The target is a YlbF family regulator from Bacillota.

Target sequence: MDNVYDIAHELARALKESEQYKHYKHMKEKVSENEDLSEMINDFQEKNMAMQTQQMLDGTPTEELISQVQSLYQIVMADPLTAQYIQAEIAFTQVVSDIYGILGEVIRVE

Starting nanobody, numbered sequentially along the chain: EVQLVESGGGLVQPGGSLRLSCAASGFPFGLYNVGWFRQAPGQEREFVALISRNGGRTDYSDSAKGRFTISRDNAKNTVYLQMNSLKPEDTGVYFCAAAEYVGSIVILGPKVYWGQGTQVTVSS

Backbone model:
């Protein structure tokens, strides 16, 4: 059975079975079980989002916000569980981006 | 081709409500943070609300807190802005913008895509 929609559903299933998806989901669950680690990740992600808002409007975040994000990143990467969570998030994001890149070749008909 | 298409704008009386939609195509929408910005004539564009790529984190301007709610449906590649208790100062063109998020290590400037905007007018 080879119609485009059946193959798309097979791709979605394969993605859910990938090591990157499973690892990301597992690490997200592990961090959520620890209140201190969850707060650490939340603070880091909140500051990242605030930095992105400044970038979207005027392009350059304040030095203070950049410094806060860099400091939180060092703290997050020093803990083995939160570090693994961040690394898993990056790895899974790359897989999804690669898949979209493959599809993008077809979408760019021109 | 990347497209962000806003809809749902219109004329509404003070105290009324509107729901804006931003339909996205041409990029991996689920990897992007998406926000709403607005601009009144002769004014600088200002931040209204931002939602993270997975929907778990939202941020609002002081003027939007308590009245506006941003949400997203990644299955439909759409972001919404529910605007309640509208005031004349909410009048303006509302823009949807999507910013690339490449993981929790985003220190470099992201790619940002902008829509063309939808007009919201609050007057009696």

All structures and outcomes described here are computed predictions, not experimental measurements.

## Variant 1: L31I + D59E

The binder's Leu31 (CDR1) rests against target Thr93, Val96 and Ser97, while its Asp59 (CDR2) grazes target Met49. With L31I + D59E, predicted binding worsens relative to the start, which remains the current lead. No reliable pose emerges, so contacts cannot explain the loss.

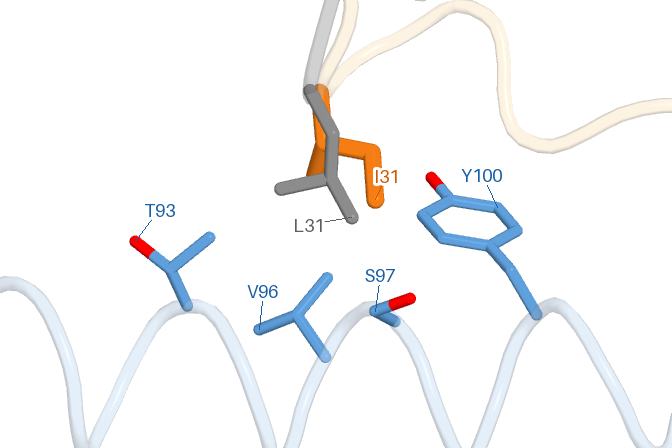
L31I beside target Thr93, Val96, Ser97 and Tyr100, with the old side chain gray, the new one orange and target residues blue. Dashes in these pictures mark polar contacts in a single prediction; the text follows the consensus of the predictions, so the two can differ.

## Variant 2: R53Y

Arg53, in CDR2, hydrogen-bonds to target Thr93. Should R53Y be made, recognition of the target is predicted to improve, and this variant becomes the current lead. Tyrosine lies against target Glu89 and Thr93 and hydrogen-bonds to Glu89. Its ring probably covers this helical surface better than a flexible arginine does.

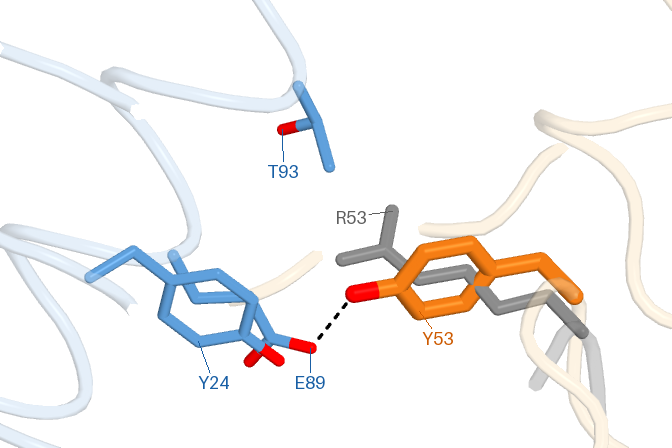
R53Y beside target Tyr24, Glu89 and Thr93.

## Variant 3: Y53K + R57L

These edits replace Tyr53 and nearby Arg57, which hydrogen-bonds to target Asn42 and Gln45 and lies along Glu46 and Met49. Modelled binding strength seems lower than for the current lead. Lys53 forms a salt bridge with target Glu89 but lacks the ring's packing, and Leu57 makes no hydrogen bonds. Either loss could be responsible.

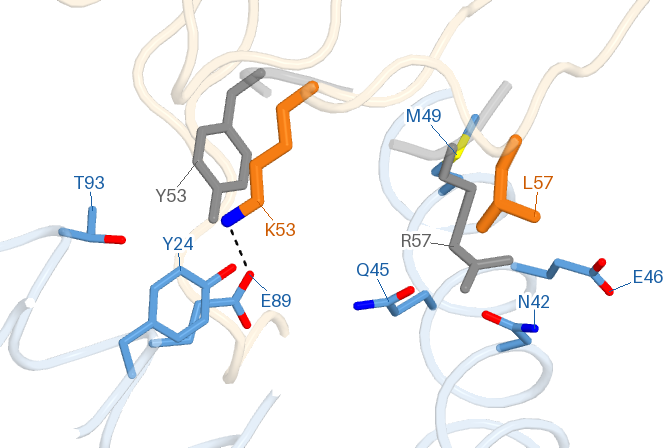
Y53K + R57L beside target Asn42, Gln45, Met49, Glu89 and Thr93.

## Variant 4: R57Y + A99L

Arg57 changes alongside CDR3's Ala99, which sits against target Gln52 and Met56. Under this variant, interaction is predicted to be disfavoured. Tyr57 retains only target Met49, and although Leu99 keeps alanine's partners, the pose shifts. Lost polar contacts and added bulk are both plausible causes.

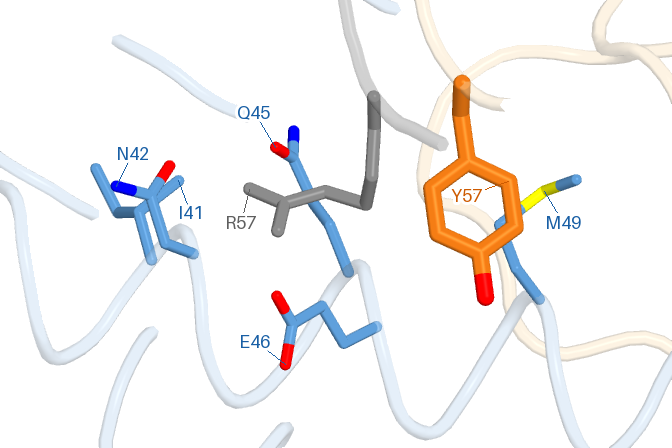
R57Y beside target Asn42, Gln45, Glu46 and Met49.

## Variant 5: R57F + E100I

This pair alters Arg57 and CDR3's Glu100, whose backbone hydrogen-bonds to target Gln52. The variant loses a great deal of predicted affinity. Phenylalanine cannot reproduce arginine's hydrogen bonds, but the binder cannot be placed with confidence, leaving the cause uncertain.

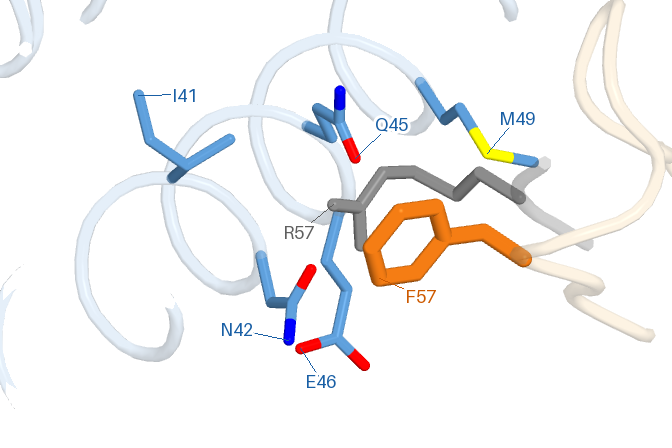
R57F beside target Asn42, Gln45, Glu46 and Met49.

## Variant 6: G30I + R57Y

Gly30, in CDR1, only brushes target Tyr100 and is edited together with Arg57. Against the current lead, computed binding is worse. Ile30 reaches target Val96 and Tyr100, while Tyr57 keeps the bond to target Asn42 but loses that to Gln45. The added packing apparently does not make up for the other changes.

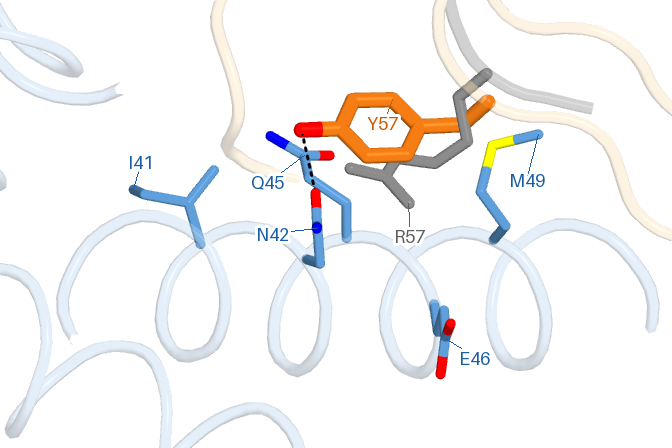
R57Y beside target Ile41, Asn42, Gln45 and Met49.

## Variant 7: A97S + L108Y

In CDR3, Ala97 and Leu108 lightly touch target Met56 and Gln55, respectively. With A97S + L108Y, predicted binding holds about steady, and the edits are not retained. Both new residues remain marginal, with Tyr108 also skimming target Ile66, which probably explains the tolerance.

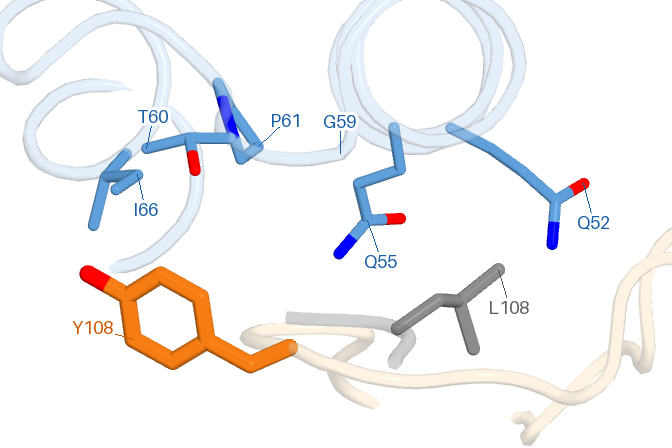
L108Y beside target Gln55, Pro61 and Ile66.

## Variant 8: P28R

Pro28, in CDR1, lies against target Tyr100. Should P28R be made, recognition is expected to deteriorate sharply. Arginine adds hydrogen bonds to target Ser97, but binder Leu31 loses target Val96 and binder Glu100 loses its bond to target Gln52. Replacing a compact, rigid proline may disturb how the loops sit.

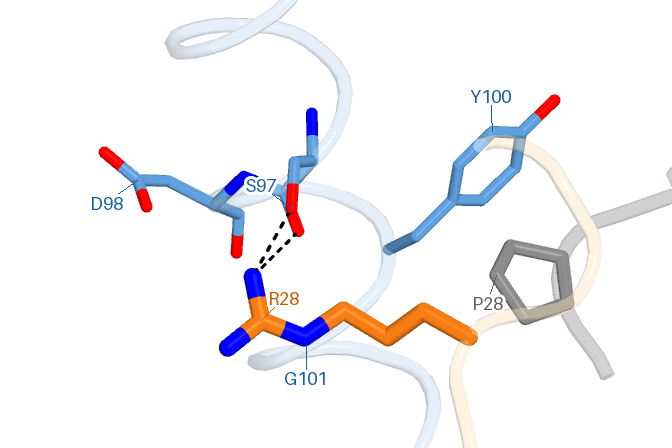
P28R beside target Ser97, Tyr100 and Gly101.

## Variant 9: A99H

This edit enlarges binder Ala99 where it meets target Gln52 and Met56. Predicted binding strength is far lower than for the current lead. Histidine hydrogen-bonds to Gln52, yet binder Asn33 and Tyr53 lose packing against target Gln52 and Glu89, respectively. As the Leu99 variant also suggests, space here seems limited.

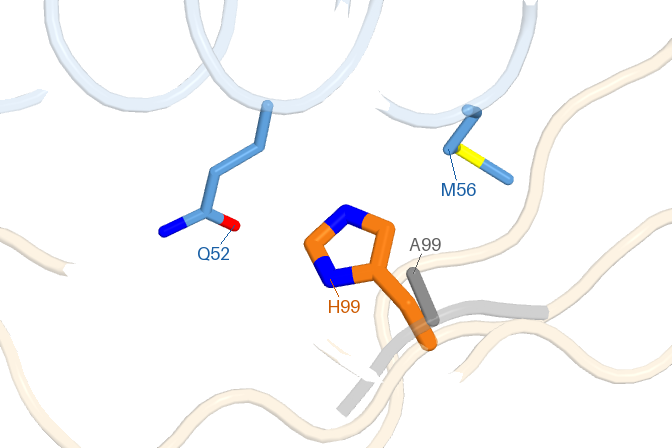
A99H beside target Gln52 and Met56.

## Variant 10: Y53W + E100Q

Binder Tyr53 covers target Glu89 and Thr93, and binder Glu100 bonds to target Gln52. Under Y53W + E100Q, the modelled interaction is essentially unaffected, and the current lead stands. Trp53 gives up the Glu89 hydrogen bond but keeps the packing and reaches target Tyr24, suggesting that the ring matters most. Gln100 preserves a bond made through the backbone.

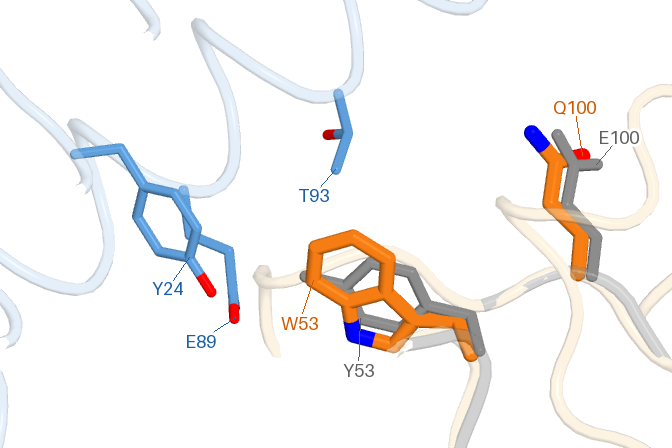
Y53W + E100Q, with target Tyr24, Glu89 and Thr93.

## Variant 11: L31F

The edit replaces binder Leu31, set among target Thr93, Val96 and Ser97. The variant loses predicted affinity by a wide margin. Phenylalanine forfeits the Ser97 contact, and binder Tyr53 disengages from target Glu89. The site seems to suit leucine's particular shape, consistent with the Ile31 variant.

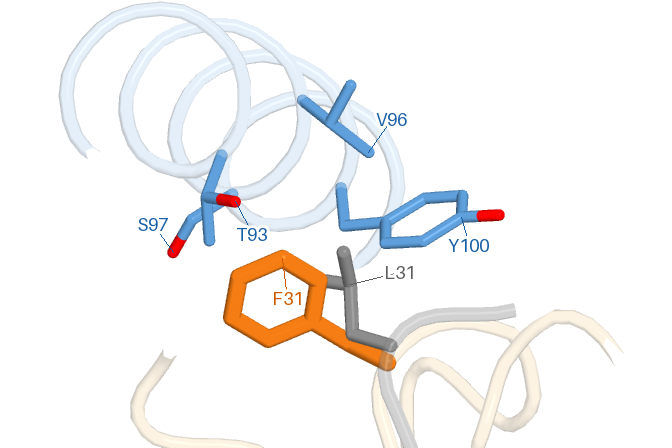
L31F beside target Thr93, Val96, Ser97 and Tyr100.

## Variant 12: S104G + P110G

In the current lead's CDR3, Ser104 grazes target Asn48, Tyr73 and Ile90, and Pro110 has no consistent partner. Computed binding is better with S104G + P110G, and both edits carry forward. The Gly104 backbone bonds to target Asn48, while Gly110 brushes target Gln55. Binder Val106 settles against target Asn48 and Gln52, and binder Leu108 against target Pro61. Added flexibility may let the loop fit more closely, though neither edit is tested alone.

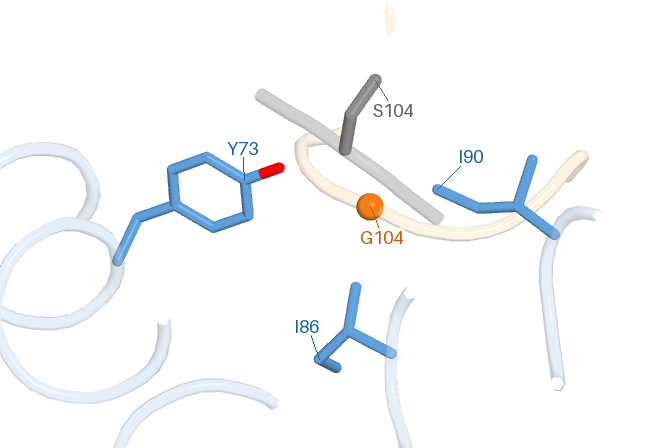
S104G beside target Tyr73, Ile86 and Ile90.

## Variant 13: R57Y + V106L

Binder Arg57 now bonds to target Asn42, while CDR3's Val106 contacts target Asn48 and Gln52, bonding to Asn48 through its backbone. With R57Y + V106L, predicted binding worsens greatly. Tyr57 lies on target Glu46 and Met49, and Leu106 on target Met51. Both hydrogen bonds disappear, which likely contributes.

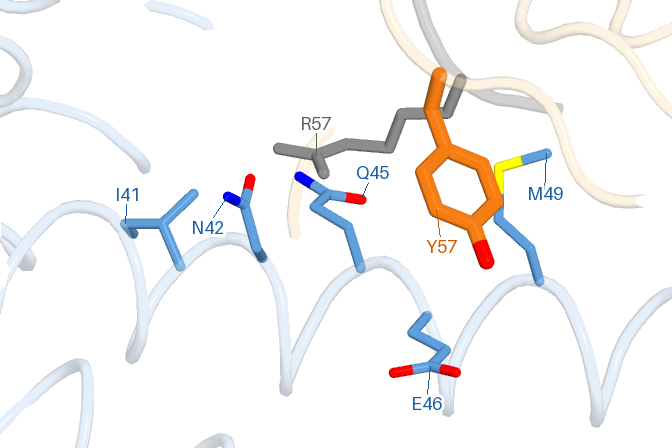
R57Y beside target Asn42, Glu46 and Met49.

## Variant 14: S52I + R57S

In CDR2, Ser52 skims target Met49, and Arg57 spans target Asn42, Gln45 and Met49. Should both edits be made, recognition is predicted to deteriorate. Ile52 makes only glancing contacts, and Ser57 keeps just Met49, probably being too short to reach the polar partners.

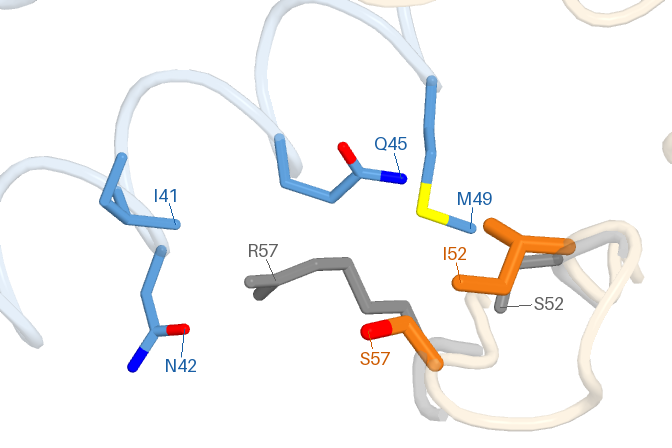
S52I + R57S beside target Asn42, Gln45 and Met49.

## Variant 15: G103P + G104L

In CDR3, Gly103 lightly meets target Glu89, Ile90 and Thr93, and Gly104 bonds to target Asn48. Modelled binding strength for this variant seems lower than for the current lead. Pro103 rests on Ile90, but Leu104 finds no stable partner, and binder positions 104 and 106 lose their backbone bonds to Asn48. The stiffer, more hydrophobic loop may fit less well.

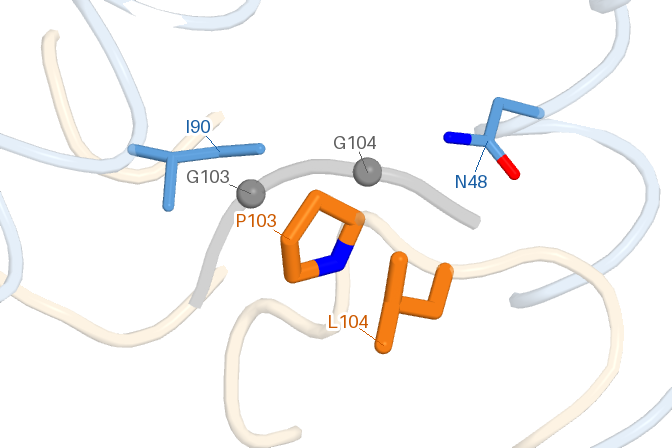
G103P + G104L beside target Asn48 and Ile90, with the old binder overlaid on the new pose.

## Variant 16: Y101V + G104Q

CDR3's Tyr101 contacts and hydrogen-bonds to target Glu89, while Gly104 bonds to target Asn48. Under Y101V + G104Q, interaction is predicted to be favoured, and this variant becomes the current lead. Val101 merely grazes target Gln52, but Gln104 takes over the Glu89 bond and meets target Gln45. Binder Arg57 also gains a salt bridge with target Glu46. This rearranged polar network may explain the gain, which cannot be assigned to either edit alone.

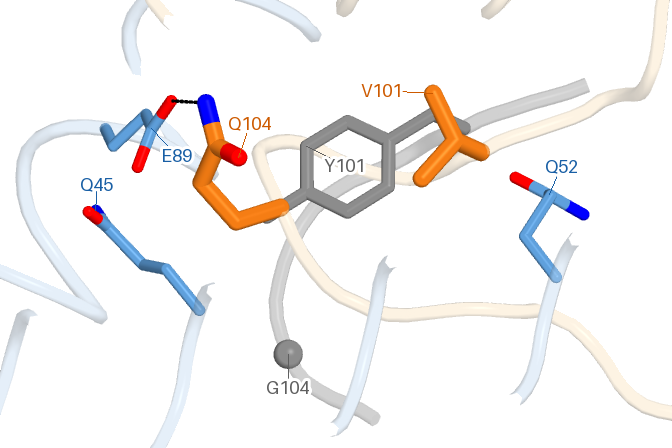
Y101V + G104Q beside target Gln45, Gln52 and Glu89, with the old binder overlaid on the new pose.

## Variant 17: S52D + R57K

Binder Ser52 brushes target Met49, and binder Arg57 engages target Asn42, Gln45, Glu46 and Met49. The variant roughly keeps its predicted affinity and is not adopted. Asp52 presses against Met49, while Lys57 retains Gln45 and Met49 without the hydrogen bond or salt bridge. A long, positive side chain may suffice, unless Asp52 is compensating.

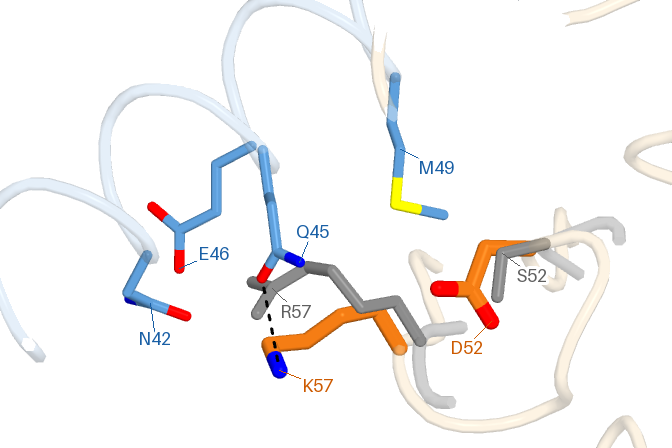
S52D + R57K beside target Asn42, Gln45, Glu46 and Met49.

## Variant 18: G30V

This edit adds a side chain to binder Gly30, at the fringe of target Tyr100. Computed binding is about equivalent to that of the current lead, which stays. Val30 contacts Tyr100, but binder Leu31 loses target Thr93 and Tyr100, so gains and losses may cancel.

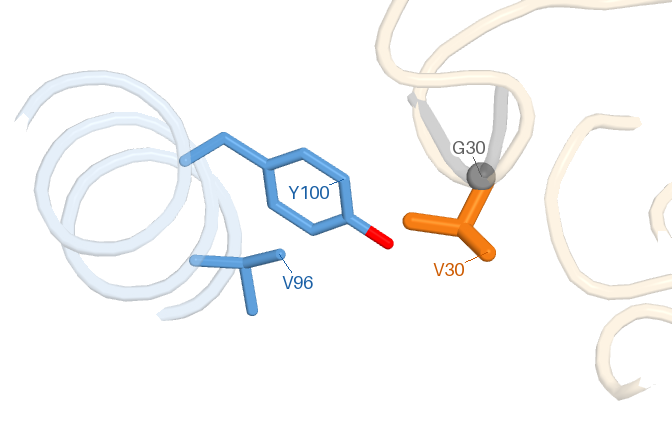
G30V beside target Val96 and Tyr100.

## Variant 19: R57Y + I105S

Binder Arg57, linked to target Asn42 and Glu46, changes along with CDR3's Ile105, which leans on target Phe44. Predicted binding worsens greatly. Tyr57 touches target Glu46 and Met49 without either polar bond, and Ser105 has no lasting contact. Losing polar and hydrophobic support together is the likely cause.

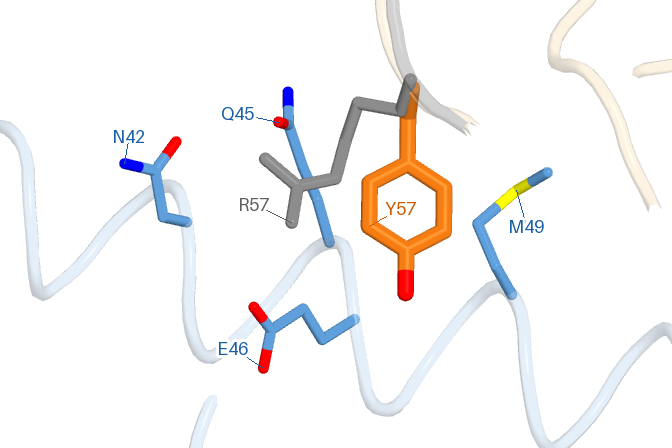
R57Y beside target Asn42, Gln45, Glu46 and Met49.

## What the target wants from a binder

The best design overall is variant 16, which carries R53Y + Y101V + S104Q + P110G relative to the start. It is predicted to bind far better than the starting nanobody, with a confidently modelled interface.

Final sequence: EVQLVESGGGLVQPGGSLRLSCAASGFPFGLYNVGWFRQAPGQEREFVALISYNGGRTDYSDSAKGRFTISRDNAKNTVYLQMNSLKPEDTGVYFCAAAEVVGQIVILGGKVYWGQGTQVTVSS

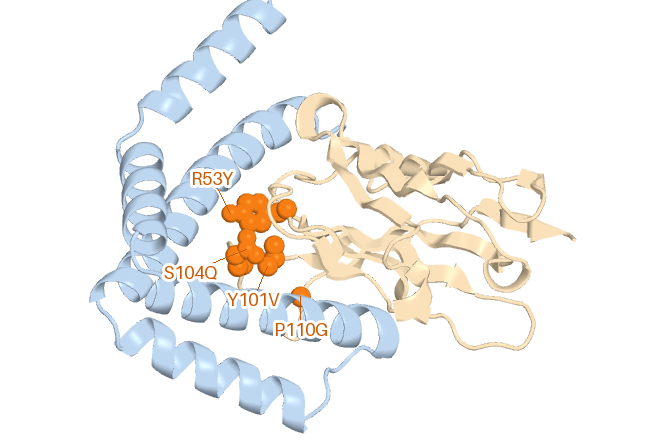
The final complex, with the target pale blue, the binder pale orange and side chains that differ from the start as orange spheres.

Along the target's Glu89 to Tyr100 stretch, the predictions favour a binder with proline at 28, leucine at 31 and an aromatic ring at 53. Facing target Asn42, Gln45 and Glu46, they favour a long, positive residue at 57. Every variant with an uncharged residue there fares worse, although each carries a second edit.

Around target Met49 to Leu57, the modelled interface rests on the binder's hydrophobic Phe37, Phe47, Leu50, Val112 and Trp114 and its hydrogen-bonding Asn33, none of which is varied, together with a small residue at 99. Elsewhere in CDR3, paired edits support glutamine at 104 with valine at 101, hydrophobic Ile105 and Val106, and glycine at 110. The predictions disfavour bulk at 99, arginine at 28, phenylalanine at 31, and edits that add a local contact at the cost of established ones nearby.